User: How can a small protein grip a site that mixes exposed tryptophans, charged side chains and a strand edge with backbone hydrogen bonds to satisfy? The target is the Hfq-related RNA-binding protein of Umezakia ovalisporum.

Target sequence: MTITKFDGLLPTIGQVQKLIREKTVVEWKLLTGDLLPGGACWQDHHCVCIVKEENQEITIWKQAMAYLQPK

Starting 80-residue minibinder: SPPEPEATRIQRVPASEIDENGRTREPNALAHNPLAREVLRTKVPITGTGEDAEGRRIDRTLQVPGDVLELVIRIYPPPQ

Model: It has to cover nonpolar surface while giving polar groups partners in place of water. All structures and binding changes here are computed, and none is confirmed by measurement. Each trial makes substitutions in the template, the best binder so far.

User: What does Gly50→Ala do?

Model: Gly50 grazes target Gln43 and Asp44. Computed binding goes down sharply, and no reliable pose emerges. There may be no room for even a methyl group.

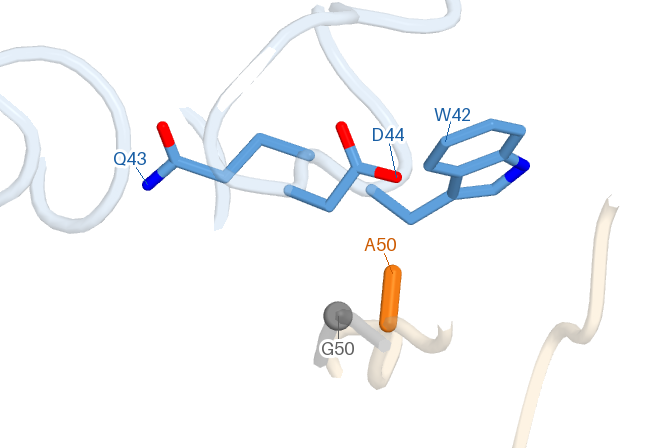
Gly50→Ala near target Trp42, Gln43 and Asp44, with the old residue gray, the new one orange and target residues blue. Only one of the repeated predictions is pictured each time, with dashes for its possible hydrogen bonds; a bond that most other predictions lack is treated as absent in the text.

User: And Leu71→Phe?

Model: Leu71, on a strand, rests against target Thr59. The variant is predicted to bind far worse. It cannot be placed with confidence, perhaps because the ring is too bulky.

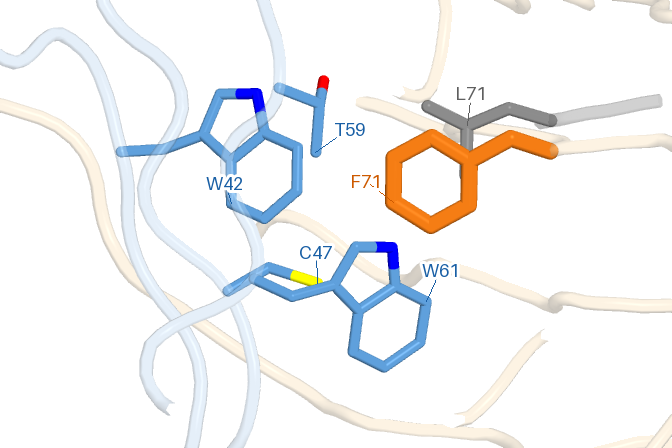
Leu71→Phe near target Trp42, Cys47, Thr59 and Trp61.

User: What about Ala29→Lys?

Model: Ala29 makes a backbone-to-backbone hydrogen bond with target Thr59. Predicted binding is essentially unchanged, so the template stays. Lysine finds no lasting partner, and the contacts don't explain why losing the bond costs nothing.

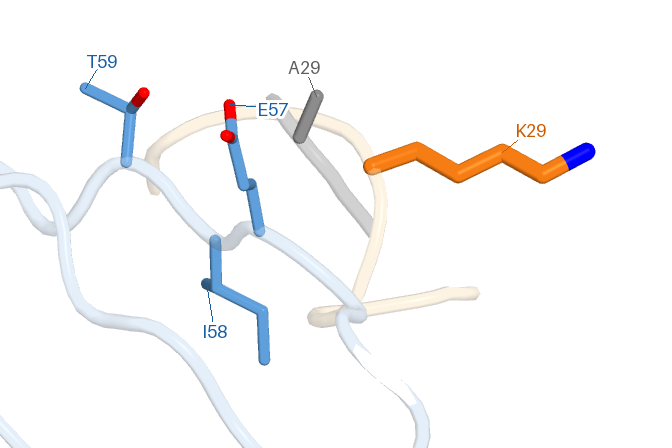
Ala29→Lys near target Glu57, Ile58 and Thr59.

User: Suppose Ala29→Ile comes with Asp52→Ser?

Model: Ala29 bonds to target Thr59, while Asp52 brushes target Gln17, Ile20, Cys41 and Trp42. The pair is expected to hurt greatly. No dependable pose results, and either substitution could be responsible.

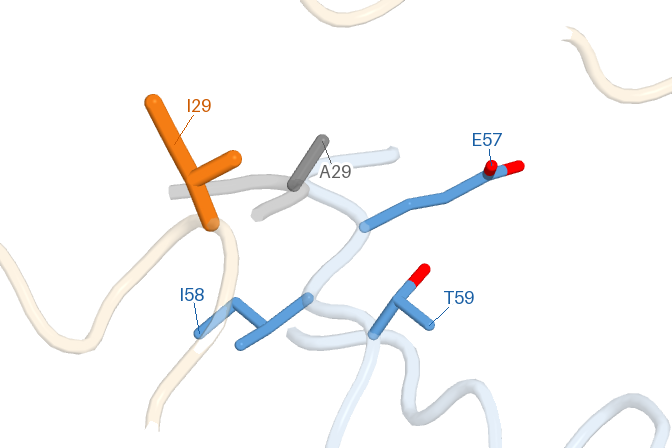
Ala29→Ile near target Glu57, Ile58 and Thr59.

User: How does Arg9→Ala fare?

Model: Arg9, on the first strand, forms a salt bridge with target Glu57. The predicted effect is strongly negative. The binder has no clear placement, suggesting that this charge pair helps anchor the template.

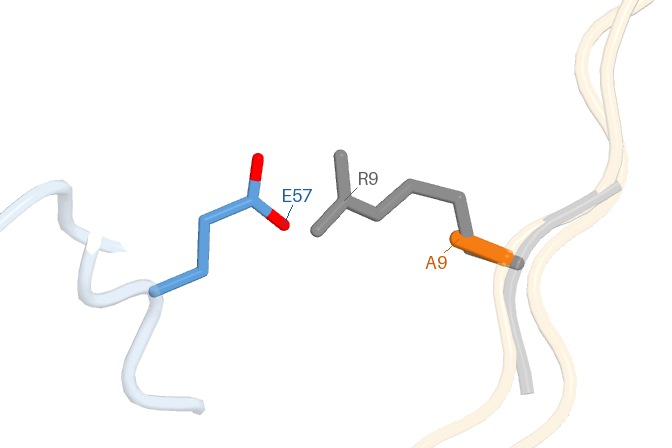
Arg9→Ala near target Glu57, with the variant overlaid on the earlier pose.

User: And Asn33→Val?

Model: Asn33, in the helix, lies against target Trp61. Predicted binding is improved, and this becomes the template. Valine touches the same ring, which probably suits a nonpolar neighbor better than an amide.

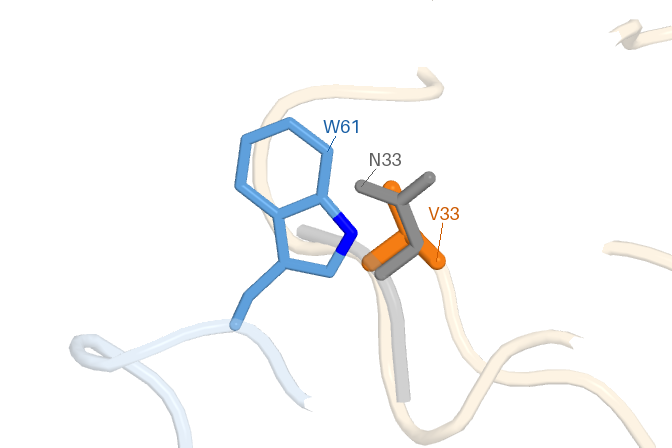
Asn33→Val beside target Trp61.

User: What happens with Ile46→Gln?

Model: Ile46, on the third strand, has no persistent target contact. Computed binding goes down. Glutamine has none either, so contacts don't explain it; isoleucine may support the binder's fold.

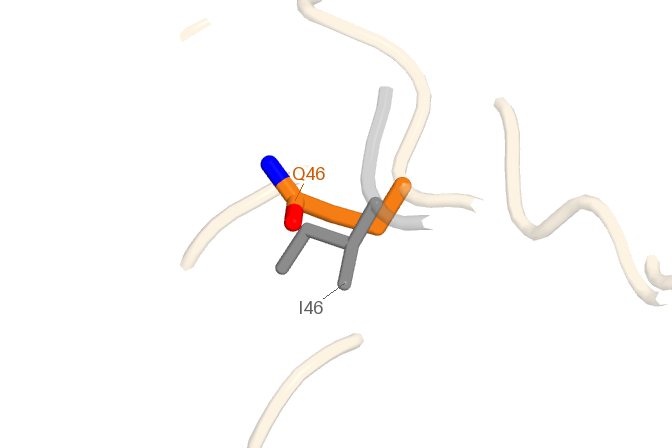
Ile46→Gln, with no target residue close enough to draw.

User: What about Glu17→Val?

Model: Glu17, on the first strand, also lacks a steady target partner. This substitution is expected to help and is carried forward. Valine gains no firm contact, but the pose shifts. Binder His32 reaches target Leu31, and binder Leu35 meets target His46 and hydrogen-bonds to target Gln63. Backbone bonds to target Thr59 and Gln43 are lost, and binder Pro34 leaves target Trp61. The benefit may be indirect, through valine's preference for strands.

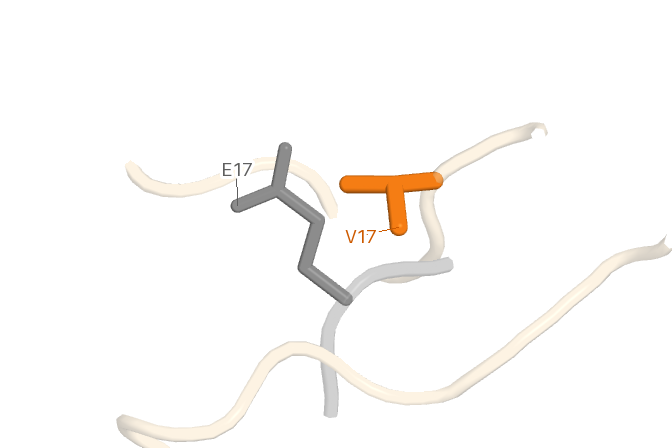
Glu17→Val, with the old binder overlaid on the new pose and no target residue nearby.

User: And Pro27→Ser together with His32→Pro?

Model: Both are on the second strand. Pro27 now has no stable contact, while His32 touches target Leu31, Thr32 and Ala64. The pair is predicted to bind better and enters the template.

Ser27 hydrogen-bonds to the backbone of target Glu57, and Pro32 sits against target Trp61 and Gln63. As the pose moves, binder Thr8 and Ile10 reach target Leu31 and Thr32 respectively, and binder Arg25 forms a salt bridge with target Glu57, while the binder's helix loses some contacts. The new hydroxyl or proline's fit against tryptophan could contribute, but neither is isolated.

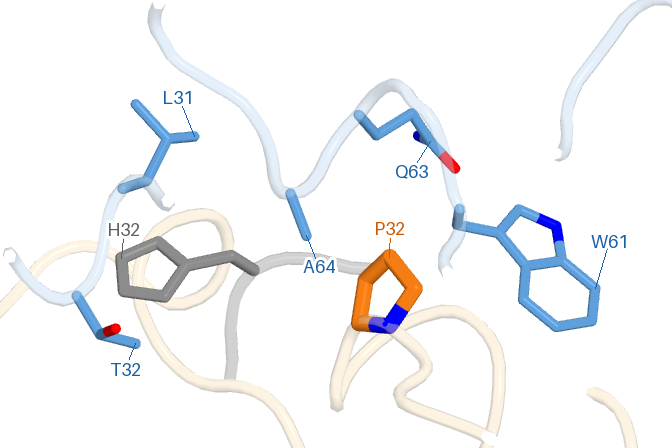
His32→Pro near target Leu31, Thr32, Trp61, Gln63 and Ala64.

User: What does Glu51→Gly do?

Model: Glu51 pairs its backbone with that of target Gln43. Predicted binding is greatly reduced. Glycine keeps the bond, but the pose shifts and the contacts just gained by binder Thr8, Ile10 and Arg25 disappear. Its flexibility may loosen the strand.

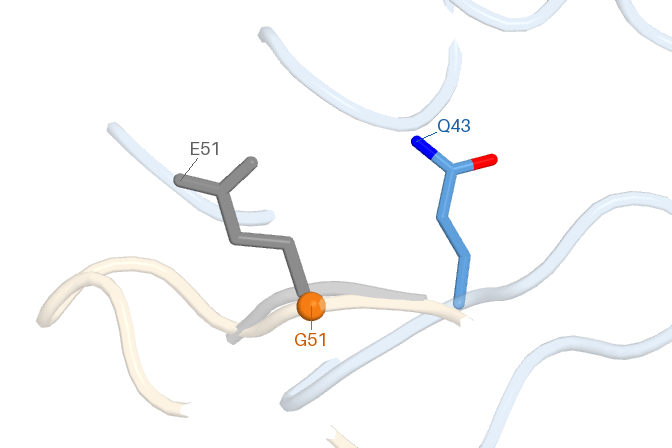
Glu51→Gly beside target Gln43.

User: And Arg25→Ala?

Model: Arg25 makes the salt bridge to target Glu57. Computed binding goes down steeply. Alanine holds no contact, and the binder moves, losing interactions at its Thr8, Ile10 and Ser27. Binder Arg9 takes over the bridge, so it probably matters which arginine supplies it.

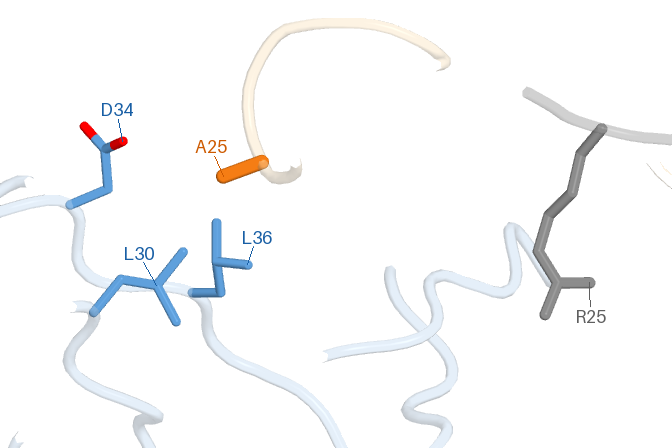
Arg25→Ala near target Leu30, Asp34 and Leu36, with the old binder overlaid on the new pose.

User: How about Ile10→Thr?

Model: Ile10 nestles against target Thr32 and Ala64. The change is expected to hurt badly. Threonine loses that hold, and contacts from binder Thr8, Arg25 and Ser27 go too. A smaller, more polar side chain probably covers this patch poorly.

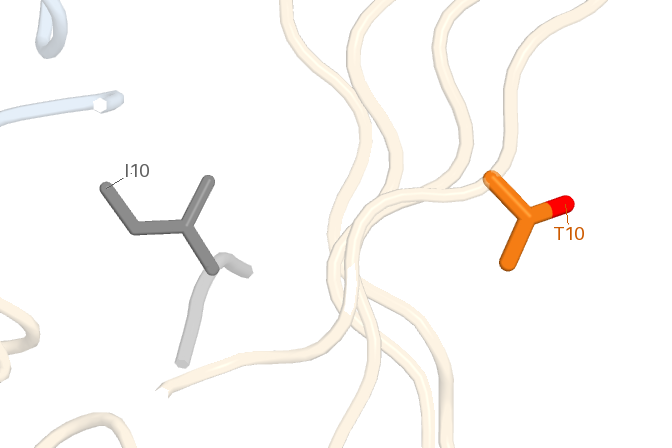
Ile10→Thr, with the old binder overlaid on the new pose and no target residue nearby.

User: What if Leu30→Lys accompanies Ile58→Glu?

Model: Binder Leu30 touches target Ile58 and Ile60 and makes backbone bonds with target Thr59 and Trp61. The binder's own Ile58 leans on target Trp42. The predicted effect is strongly negative, with no trustworthy pose. Both substitutions put charge against nonpolar surface, a likely cost, though their shares can't be separated.

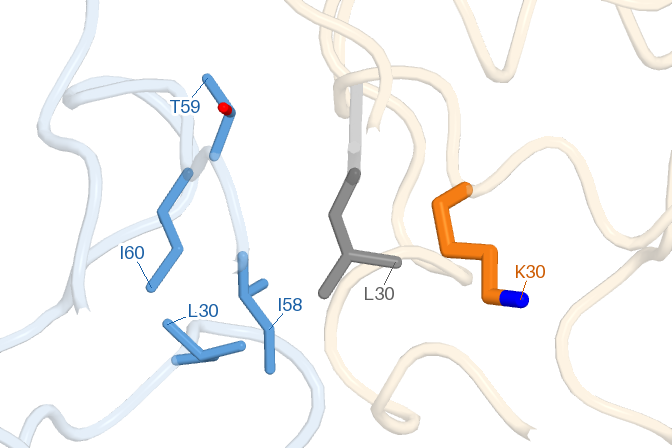
Binder Leu30→Lys near target Leu30, Ile58, Thr59 and Ile60.

User: And Ala53→Pro?

Model: Ala53, in a loop, touches target Ile20. Predicted binding is about the same, and the template is retained. Proline keeps that contact, although binder Pro32 leaves target Gln63 and the backbone bond to target Gln43 is lost. The loop seems to accept either compact residue.

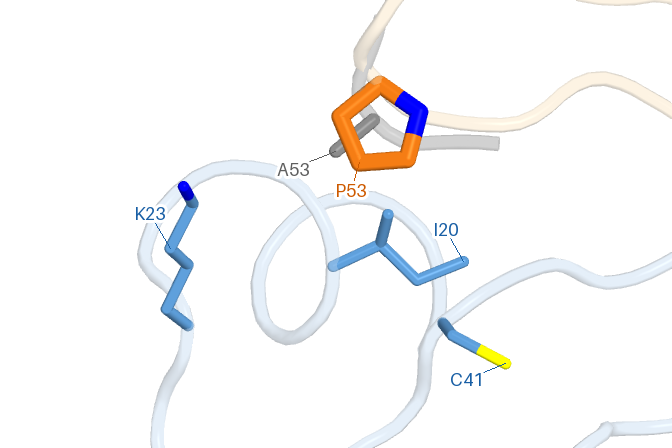
Ala53→Pro near target Ile20, Lys23 and Cys41.

User: What comes of Val17→Arg?

Model: Val17 only skims target Glu57. The variant is predicted to bind much worse. Arginine finds no steady partner despite that acid, and binder Thr8, Ile10 and Arg25 lose contacts. Valine outperforms residues of either charge here, perhaps by steadying the strand.

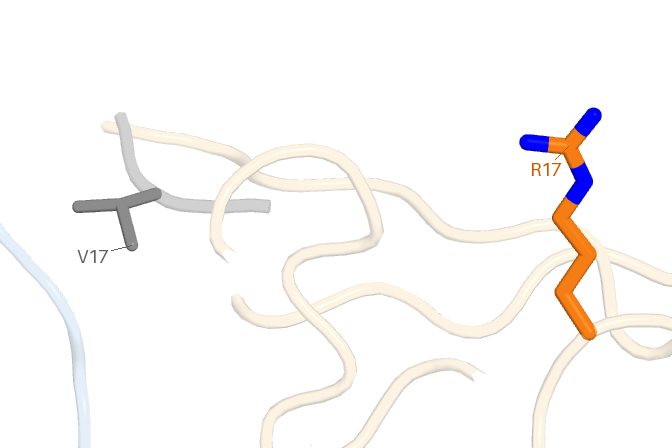
Val17→Arg, with the old binder overlaid on the new pose and no target residue nearby.

User: And Leu30→Lys with Pro32→His?

Model: Binder Leu30 lies along target Ile58 through Trp61, and binder Pro32 meets target Trp61 and Gln63. Predicted binding is sharply reduced, and no convincing pose appears. Lys30 is a plausible culprit, since both pairs containing it fare poorly, but it is never tested alone.

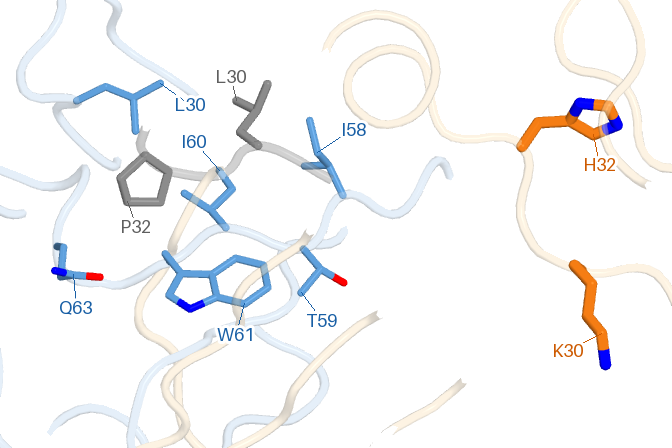
Binder Leu30→Lys and Pro32→His, overlaid on the earlier pose, near target Leu30, Ile58, Thr59, Ile60, Trp61 and Gln63.

User: What about Asp52→Leu?

Model: Asp52 now rests on target Trp42. Computed binding goes far down, leaving the placement uncertain. Together with the earlier pair containing serine, this suggests that aspartate's shape or polarity supports the local structure.

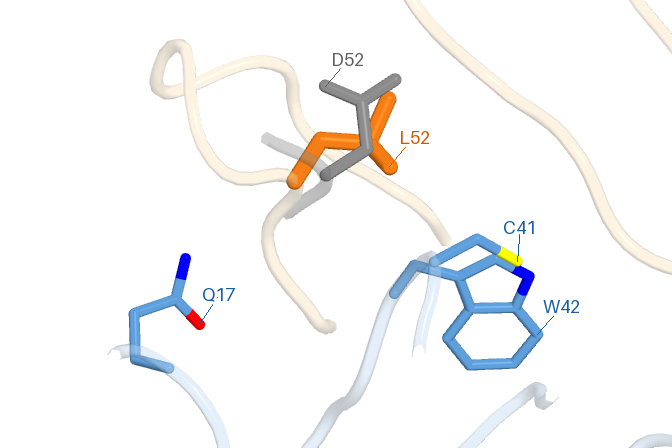
Asp52→Leu near target Gln17, Cys41 and Trp42.

User: Which design is best overall?

Model: The one carrying Glu17→Val, Pro27→Ser, His32→Pro and Asn33→Val. It is predicted to bind far better than the start, with a confidently modelled interface.

Its sequence: SPPEPEATRIQRVPASVIDENGRTRESNALAPVPLAREVLRTKVPITGTGEDAEGRRIDRTLQVPGDVLELVIRIYPPPQ

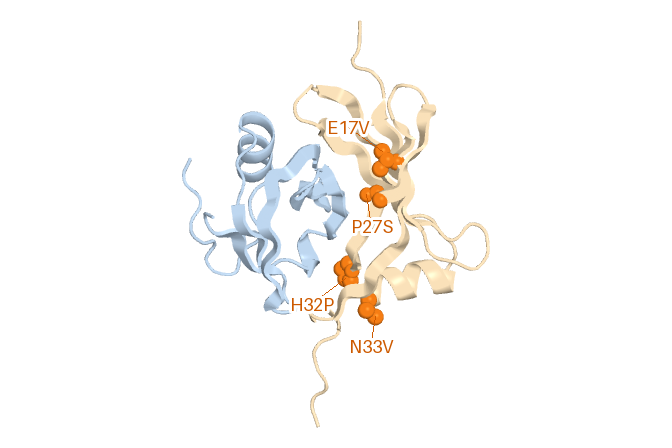
The final complex, with the target pale blue, the binder pale orange and side chains that differ from the start as orange spheres.

User: So what does this target want from a binder?

Model: The predictions favor backbone pairing, from binder Asn28 and Leu30 to target Thr59 and Trp61, surrounded by well-fitted nonpolar side chains. Binder Leu30 covers target Ile58 and Ile60, and binder Ile10 covers target Thr32 and Ala64. Binder Pro32, Leu35 and Leu71 meet target Trp61, while binder Ile58 and Ile73 meet target Trp42.

Around these, binder Arg25 and Ser27 engage target Glu57. Binder Glu54 and Arg60 form salt bridges with target Lys23 and Asp44, though no trial tests them. Within the binder, the predictions also favor valine at 17, isoleucine at 46, glycine at 50 and aspartate at 52, plus valine at 33 at least in the earlier pose.

They argue against added bulk at binder positions 50 and 71, glycine at 51, smaller side chains at 10 and 25, and probably charge on the nonpolar patches.